Our starting design is a helical minibinder of 88 residues, and its target is a DUF1367 family protein from Gammaproteobacteria.

Target sequence: MAELVLLKGLSGLVPYNPESEEIIKNLKLGAIIQAKFNQPRNPQFHRKFMALLNLAFDHFEPKPIVYNEVAIVPEKNFEEFRRWVTIRAGFFDFIGYPNGTYRARAKSISFANMDEQEFSHLYSKAIDVLLEDVLNDYETYDQVESTVNKIIGFA

Starting design: NKFIEEVIKELEKLIKKVKKKKSKDAKKAVKVLKKMKKLLKKAESLEEVEEIVNEKLEDIEIILYKDLDDIYNFAQNYLKALEKEKSQ

Predicted starting complex, target first:
């Protein structure tokens, strides 16, 4: 099956390249088309997400806990923090164990696993999560977005 | 399995390119990539390959987040090979 590459324009989807133009040209006027879409990842958007996570990671310190009657300051770990944010944003699988218990496992954000539409949704949800639980100095989504854009040099 | 062999070949190309960078982060990424290669050699199913790639590629994308071009090219080539394997 031929691959169709499209560009989102103001009034709809248009072919992105000559091969896609030819495919669309050969469709009959009034044809109903069933399609599945995949948005290629943007490495610069991945870098933006890393900037968001680093900003938030620097913004908190774990509270002490009590274990066997001893106060312990838990270690913070960037990879575990990323997974926690991803899970809280709603991007996880349930993993079951033989004894009937279960846990959430963060979905992989890899270029090989998550397309750009999913990743954009994750990014937006991650800001909401971080505003709620981590970035106490921030009041709005737009404030967080503005700070992240300044970190990576976007206006 | 021809699919797994193809993925390993693309992975070996990626390892060579990352080694040339010689940075501290590149050295960390090479360790992850070599572990990925060992796991792929033991993989016996498509599902095992997908789990290995999804986990390990995520790790190196985090380590090398400032320089993602070679990783992105690997991912695109992997996805093409995976699509071909699933369509058979």
């Amino acid at each position: 099956m031929a691959e169709l590459v499209l560009l989102k324009g103001l009034s709809g989807l248009v072919p992105y390249n000559p091969e896609s133009e030819e495919i669309i040209k050969n469709l009959k006027l009034g044809a109903i088309i069933q399609a599945k879409f995949n948005q290629p990842r943007n490495p610069q958007f991945h870098r933006k997400f890393m900037a968001l996570l680093n900003l938030a990671f620097d913004h908190f310190e774990p509270k002490p806990i009590v274990y066997n009657e001893v106060a312990i300051v838990p270690e913070k770990n960037f990879e575990e923090f990323r997974r926690w944010v991803t899970i809280r944003a709603g991007f996880f699988d349930f993993i079951g164990y033989p004894n009937g218990t279960y846990r959430a496992r963060a979905k992989s954000i890899s270029f090989a696993n998550m397309d750009e539409q999913e990743f954009s949704h994750l990014y937006s949800k991650a800001i909401d999560v971080l505003l709620e639980d981590v970035l106490n100095d921030y009041e709005t989504y737009d404030q967080v977005e503005s700070t992240v854009n300044k970190i990576i040099g976007f206006a | 399995n021809k699919f797994i062999e193809e993925v390993i070949k693309e992975l070996e190309k990626l390892i060579k390119k990352v080694k040339k960078k010689k940075s501290k982060d590149a050295k960390k990424a090479v360790k992850v990539l070599k572990k990925m290669k060992k796991l792929l050699k033991k993989a016996e199913s498509l599902e095992e390959v997908e789990e290995i790639v999804n986990e390990k590629l995520e790790d190196i994308e985090i380590i090398l987040y400032k320089d993602l071009d070679d990783i992105y090219n690997f991912a695109q080539n992997y996805l093409k090979a995976l699509e071909k394997e699933k369509s058979q």

The binder meets the target with helices 3 and 4 and the loop between them. From helix 3, E58 forms a salt bridge with target R82, while N54, E58 and E61 hydrogen-bond to the target loop running from S108 to N113. Binder I62 and Y65 rest against M50 on a target helix. From helix 4, L68, Y72 and A75 gather around target F111, and Y78 and L79 touch target A112.

All the structures and outcomes we will discuss are model predictions, so experiments could tell a different story.

## Design 1: L79V

One would expect the L79V variant to bind more weakly than the starting design. Valine still touches target A112, as leucine did, though binder N54 loses a backbone hydrogen bond to target S108. The local contacts offer little explanation, but valine's poorer fit to helices may matter. We keep the starting design.

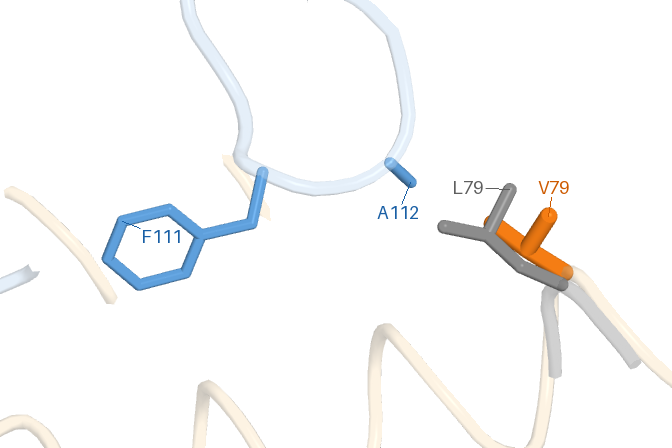
L79V near target F111 and A112, with the old side chain in gray, the new one in orange and target residues in blue. Only one of the repeated predictions is pictured each time, with dashes for its possible hydrogen bonds; the discussion ignores those that don't recur across predictions.

## Design 2: E58D and L79K

Given E58D and L79K, the model expects improved binding. The shorter aspartate keeps the salt bridge to target R82 and the hydrogen bond to the I109 backbone, and adds hydrogen bonds to S108 and the S110 backbone. Lysine maintains the contact with target A112, and binder D59 now pairs with target R83.

A short acid plausibly fits this loop more snugly, although we cannot divide the credit between the mutations. Both carry forward in what is now the best design so far.

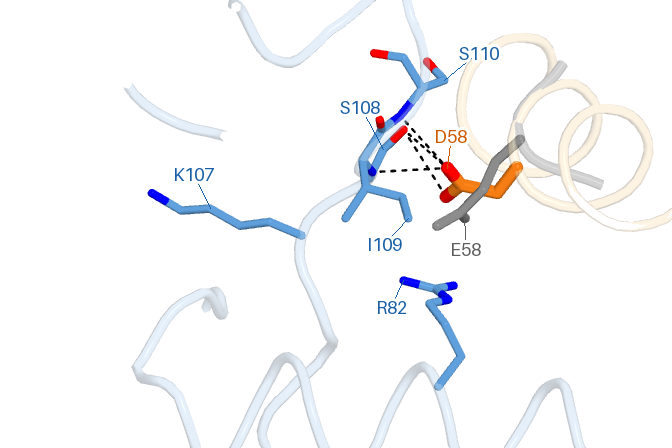
E58D with target R82 and the stretch from K107 to S110.

## Design 3: I62F

With I62F, predicted affinity improves over the best design so far. Isoleucine in helix 3 touched target M50 and F78. The phenylalanine ring keeps both and reaches the target's N54, to which binder Y65 now hydrogen-bonds. Fuller coverage of this largely nonpolar patch may be the reason, and we carry F62 forward.

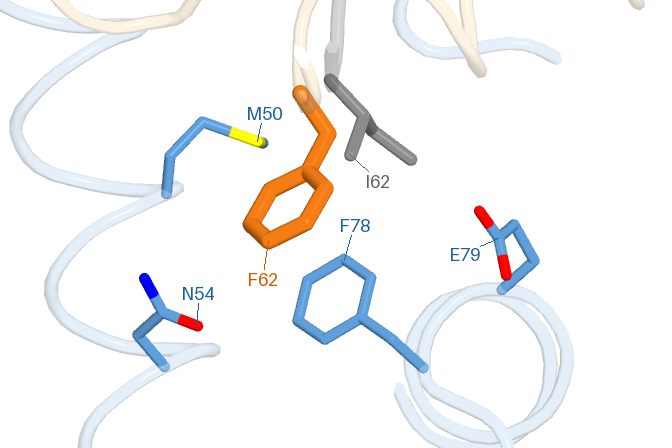
I62F among target M50, N54, F78 and E79.

## Design 4: K22G and F62A

The variant with K22G and F62A seemingly has higher affinity again, as modelled. Position 22 lies in a binder loop and makes no lasting target contact with either residue. Alanine at 62 retains only target F78, and Y65 loses its new hydrogen bond, while binder D59 gains a salt bridge to target R82.

So a large ring at 62 is not essential. Perhaps helix 3 settles differently, or glycine eases the distant loop, but the pair does not tell us which. This becomes the best design so far.

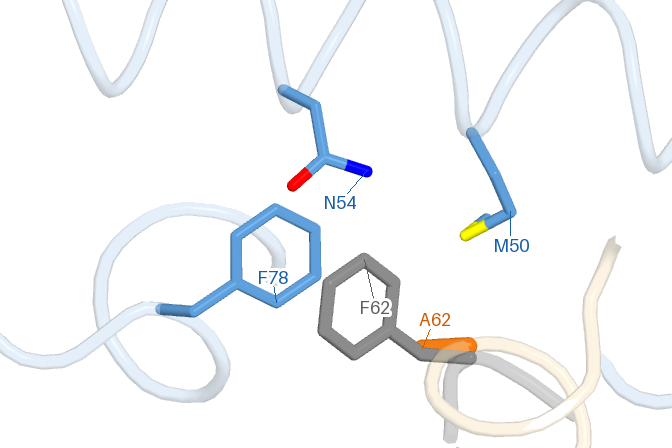
F62A beside target M50, N54 and F78.

## Design 5: D58H

One would expect the D58H variant to bind far more weakly than the best design so far. Aspartate linked target R82 to the S108–S110 loop, and with histidine the model cannot place the binder reliably. We can only infer that a bulkier, mostly neutral ring fails to replace that carboxylate. D58 stays.

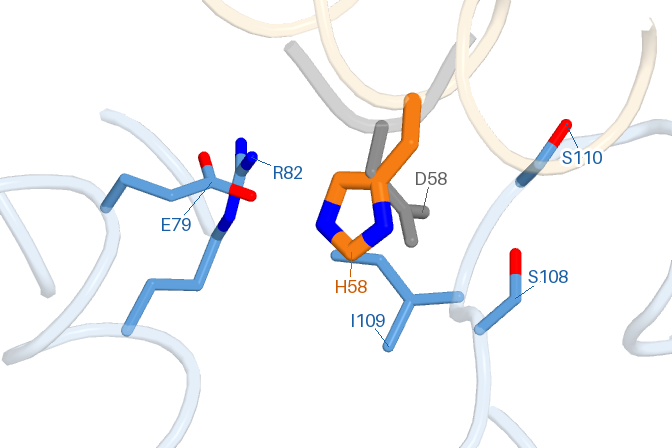
D58H with target E79, R82 and S108 to S110.

## Design 6: A62D and Q76D

Given A62D and Q76D, the model expects diminished binding. D62 still touches target F78 and gains a salt bridge to R82, but it also sits near the negative charge of target E79. In helix 4, Q76 only grazed target F111, and aspartate makes no lasting contact. Binder E61 also loses its backbone hydrogen bond to target H46.

Repulsion and a charge beside a nonpolar patch may outweigh the new salt bridge, though Q76D could contribute. We keep neither.

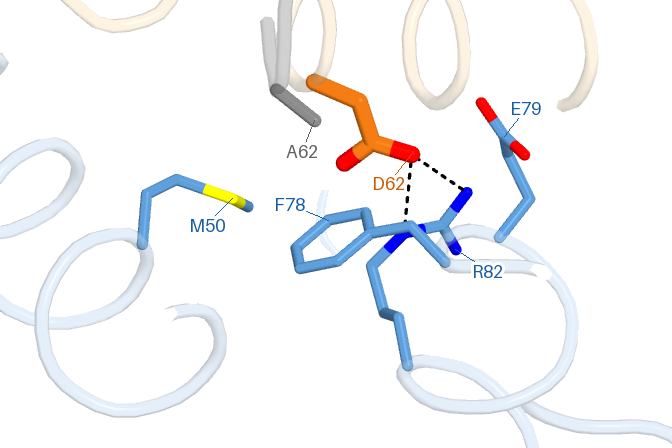
A62D among target M50, F78, E79 and R82.

## Design 7: L68M

With L68M, predicted affinity falls below that of the best design so far. Methionine in helix 4 meets the same target residues as leucine: P43, H46 and F111. Elsewhere some hydrogen bonds appear, while binder E61 and A62 lose close contact with target H46 and F78, respectively. Branched, less flexible leucine may simply fit better, and it stays.

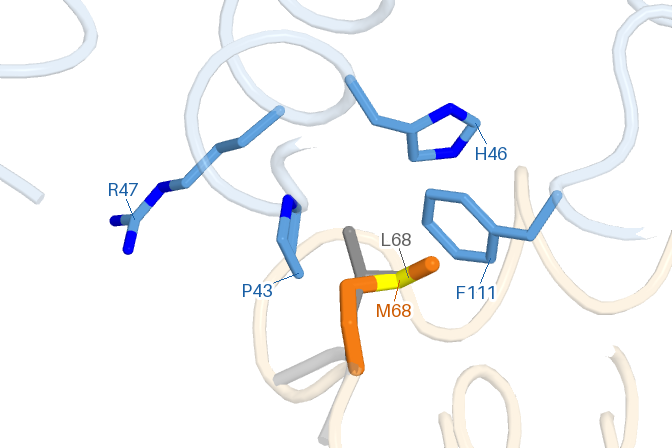
L68M amid target P43, H46, R47 and F111.

## Design 8: N54H

The binder's N54H variant seemingly has about the same predicted affinity as the best design so far. Histidine keeps asparagine's contact with target S108 and reaches N113, while binder L57 slips away from target S110. This position appears to tolerate a polar ring, but without a clear gain we retain asparagine.

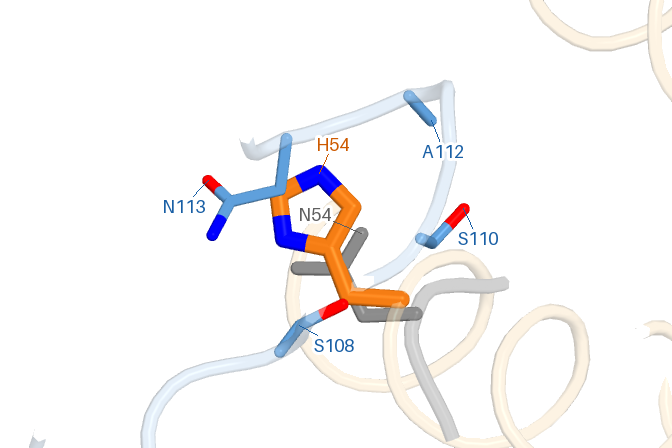
Binder N54H near target S108, S110, A112 and N113.

## Design 9: D58E and A75V

One would expect the variant with D58E and A75V to bind more weakly than the best design so far. Glutamate preserves the salt bridge to target R82 but gives up aspartate's hydrogen bonds to the S108–S110 loop. Valine in helix 4 touches target F111 and A112, just as alanine did.

This agrees with design 2 in suggesting that the acid's length matters, though valine may share the blame. Neither mutation is kept.

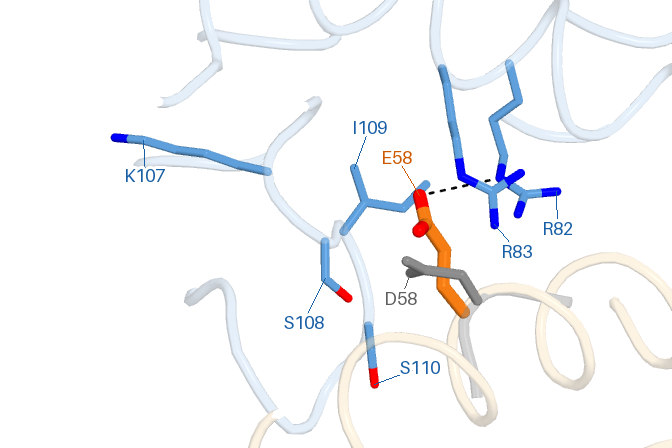
D58E with target R82, R83 and K107 to S110.

## Design 10: I71R

Given I71R, the model expects greatly diminished binding. Isoleucine in helix 4 only brushes target F111, and arginine finds no stable partner on the target. Nearby, binder L68 loses target P43, and contacts along helix 3 shift.

Those changes hardly explain so large a drop. Possibly I71 supports the binder's own helix packing, a job poorly suited to a long, charged side chain. We keep isoleucine.

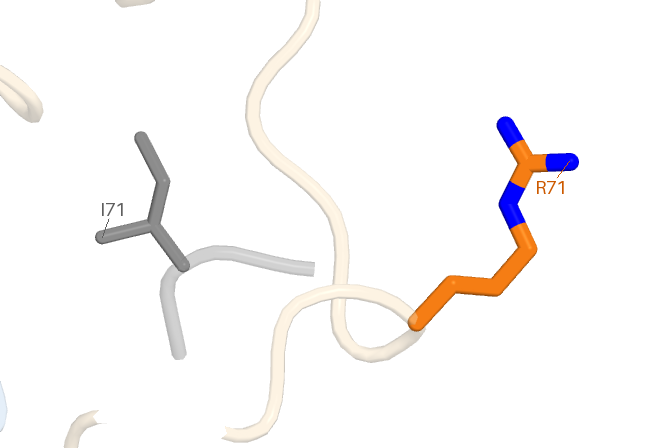
I71R, with the old binder laid onto the new pose and no target residue close enough to draw.

## Design 11: D58F

With D58F, predicted affinity is far below that of the best design so far, and no trustworthy bound arrangement emerges. Phenylalanine can offer neither aspartate's salt bridge to target R82 nor its side-chain hydrogen bonds to the loop. As with histidine, a ring seems ill suited to this polar site, so D58 remains.

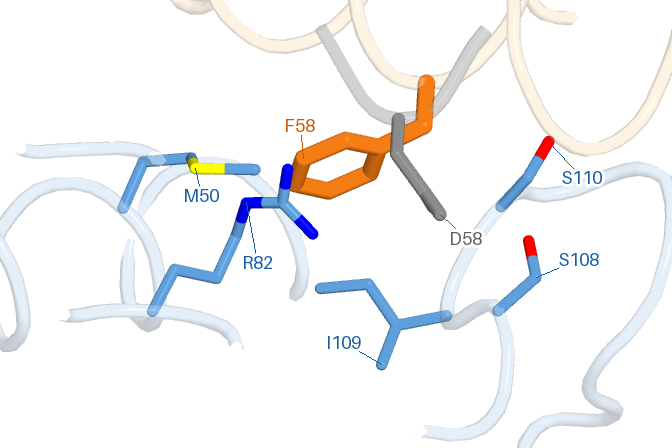
D58F with target M50, R82 and S108 to S110.

## Design 12: E55Y and Q76M

The variant with E55Y and Q76M seemingly matches the best design so far in predicted affinity, more or less. E55 in helix 3 scarcely reached target R83, whereas tyrosine lies against R105 and S108 and hydrogen-bonds to the A106 backbone. Methionine firms up the faint contact with target F111.

However, binder L57 and A62 lose target S110 and F78, respectively, which may offset those gains. We adopt neither mutation.

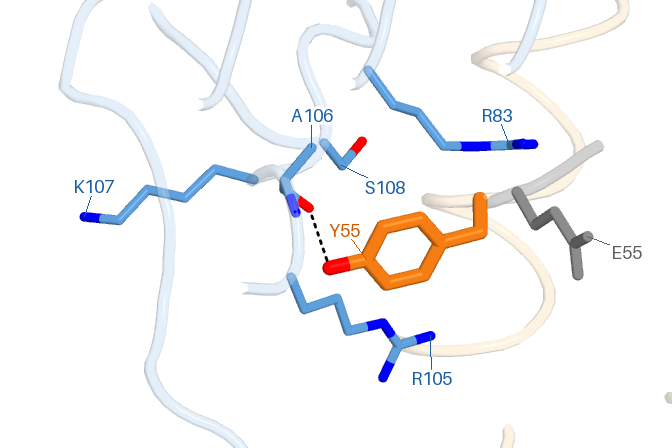
E55Y near target R83 and R105 to S108.

## Design 13: Y65W and A75P

One would expect the variant with Y65W and A75P to bind far more weakly than the best design so far. Tryptophan, in the connecting loop, keeps tyrosine's contacts with target R47 and M50 and adds A51. Proline still touches target F111 and A112, but binder E61 loses its backbone hydrogen bond to target H46.

Proline lacks the amide hydrogen a helix needs, so strain in helix 4 is a likely cause, though tryptophan is not cleared. Both are dropped.

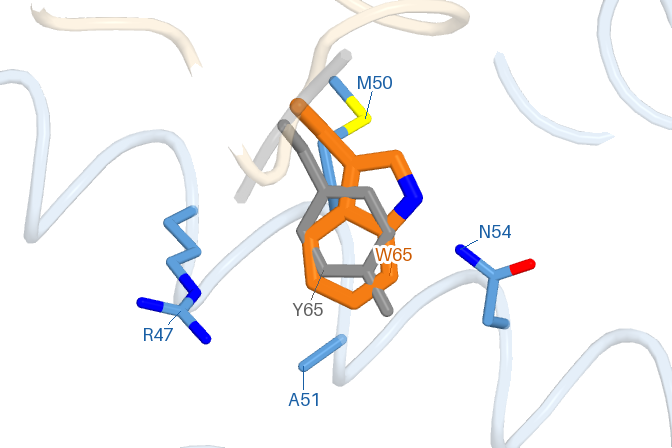
Y65W beside target R47, M50, A51 and N54.

## Design 14: N54K and Y65F

Given binder mutations N54K and Y65F, the model expects diminished binding. Lysine keeps the contact with target S108 but brings a positive charge near target R105. Phenylalanine holds target R47 and M50 and adds A51, while E61's backbone hydrogen bond to target H46 disappears again.

Repulsion would fit the tolerance of mostly neutral histidine at 54, but losing tyrosine's hydroxyl could also matter. We keep neither.

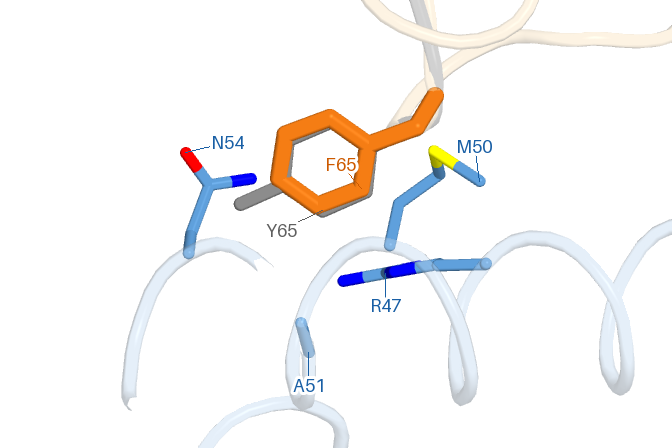
Y65F beside target R47, M50, A51 and N54.

## Design 15: E55M and A62V

With E55M and A62V, predicted affinity drops relative to the best design so far. Methionine loses glutamate's marginal touch on target R83 and finds no replacement. Valine adds target M50 to alanine's contact with F78, but binder D59 loses its salt bridge to target R82.

Since phenylalanine outperformed isoleucine here, size alone is a poor explanation. Branching close to the backbone may be unhelpful, or E55M may be responsible. Neither is retained.

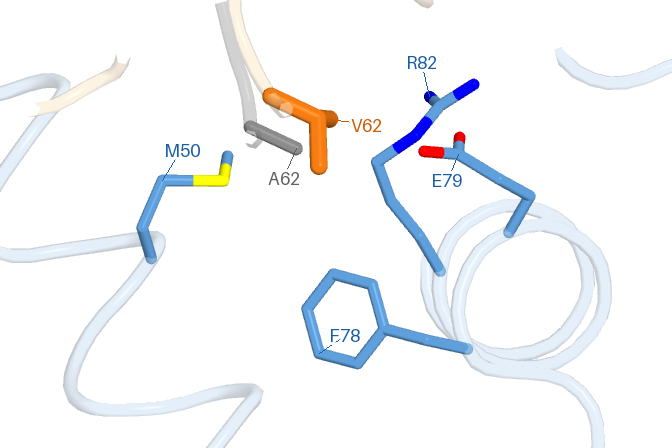
A62V among target M50, F78, E79 and R82.

## Design 16: E61A

The E61A variant seemingly has lower affinity than the best design so far, according to the model. Glutamate in helix 3 spanned target H46, S110 and F111, with hydrogen bonds to H46 and the F111 backbone. Alanine merely touches H46. New hydrogen bonds from binder N54 apparently cannot replace that bridge, so E61 stays.

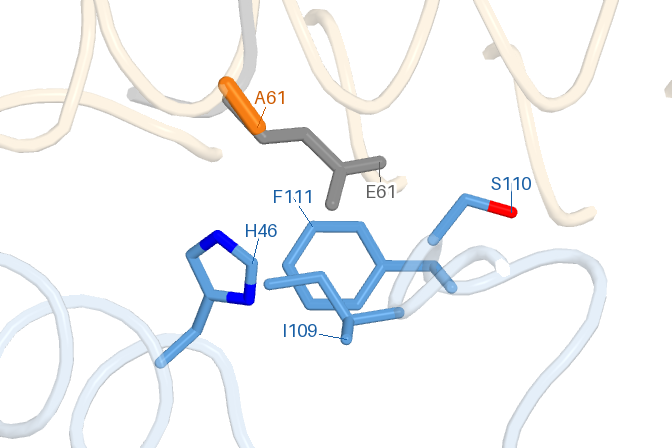
E61A with target H46 and I109 to F111.

## What this target asks of a binder

The best design overall is design 4, which differs from the start by K22G, E58D, I62A and L79K. It is predicted to bind far better than the starting design, with a confidently modelled interface.

Final design: NKFIEEVIKELEKLIKKVKKKGSKDAKKAVKVLKKMKKLLKKAESLEEVEEIVNEKLDDIEAILYKDLDDIYNFAQNYKKALEKEKSQ

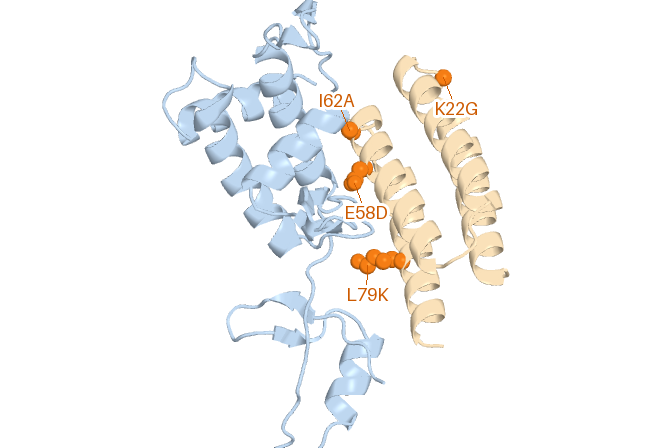
The final complex, with the target in pale blue, the binder in pale orange and side chains that differ from the start as orange spheres.

The predictions favor acidic anchors on helix 3. A short aspartate at 58 joins target R82 to the S108–S110 loop, with D59 also pairing with R82, and glutamate at 61 spans target H46 and F111.

Beside these, they favor a nonpolar surface, with leucine at 68 and small, helix-friendly alanine at 75 against target F111, and isoleucine at 71 in support. Tyrosine at 65 covers target R47 and M50. Y72 and Y78 also contact the target but were never varied. Position 62 does well with alanine or phenylalanine, and binder position 54 accepts asparagine or histidine.

The predictions argue most strongly against rings at 58 and arginine at 71. Less certainly, because these came in paired mutations, they discourage proline in helix 4 and charges placed near like charges on the target. Extra contacts alone do not reliably improve predicted binding, so the approach they favor is to preserve the anchors and the helices that hold them.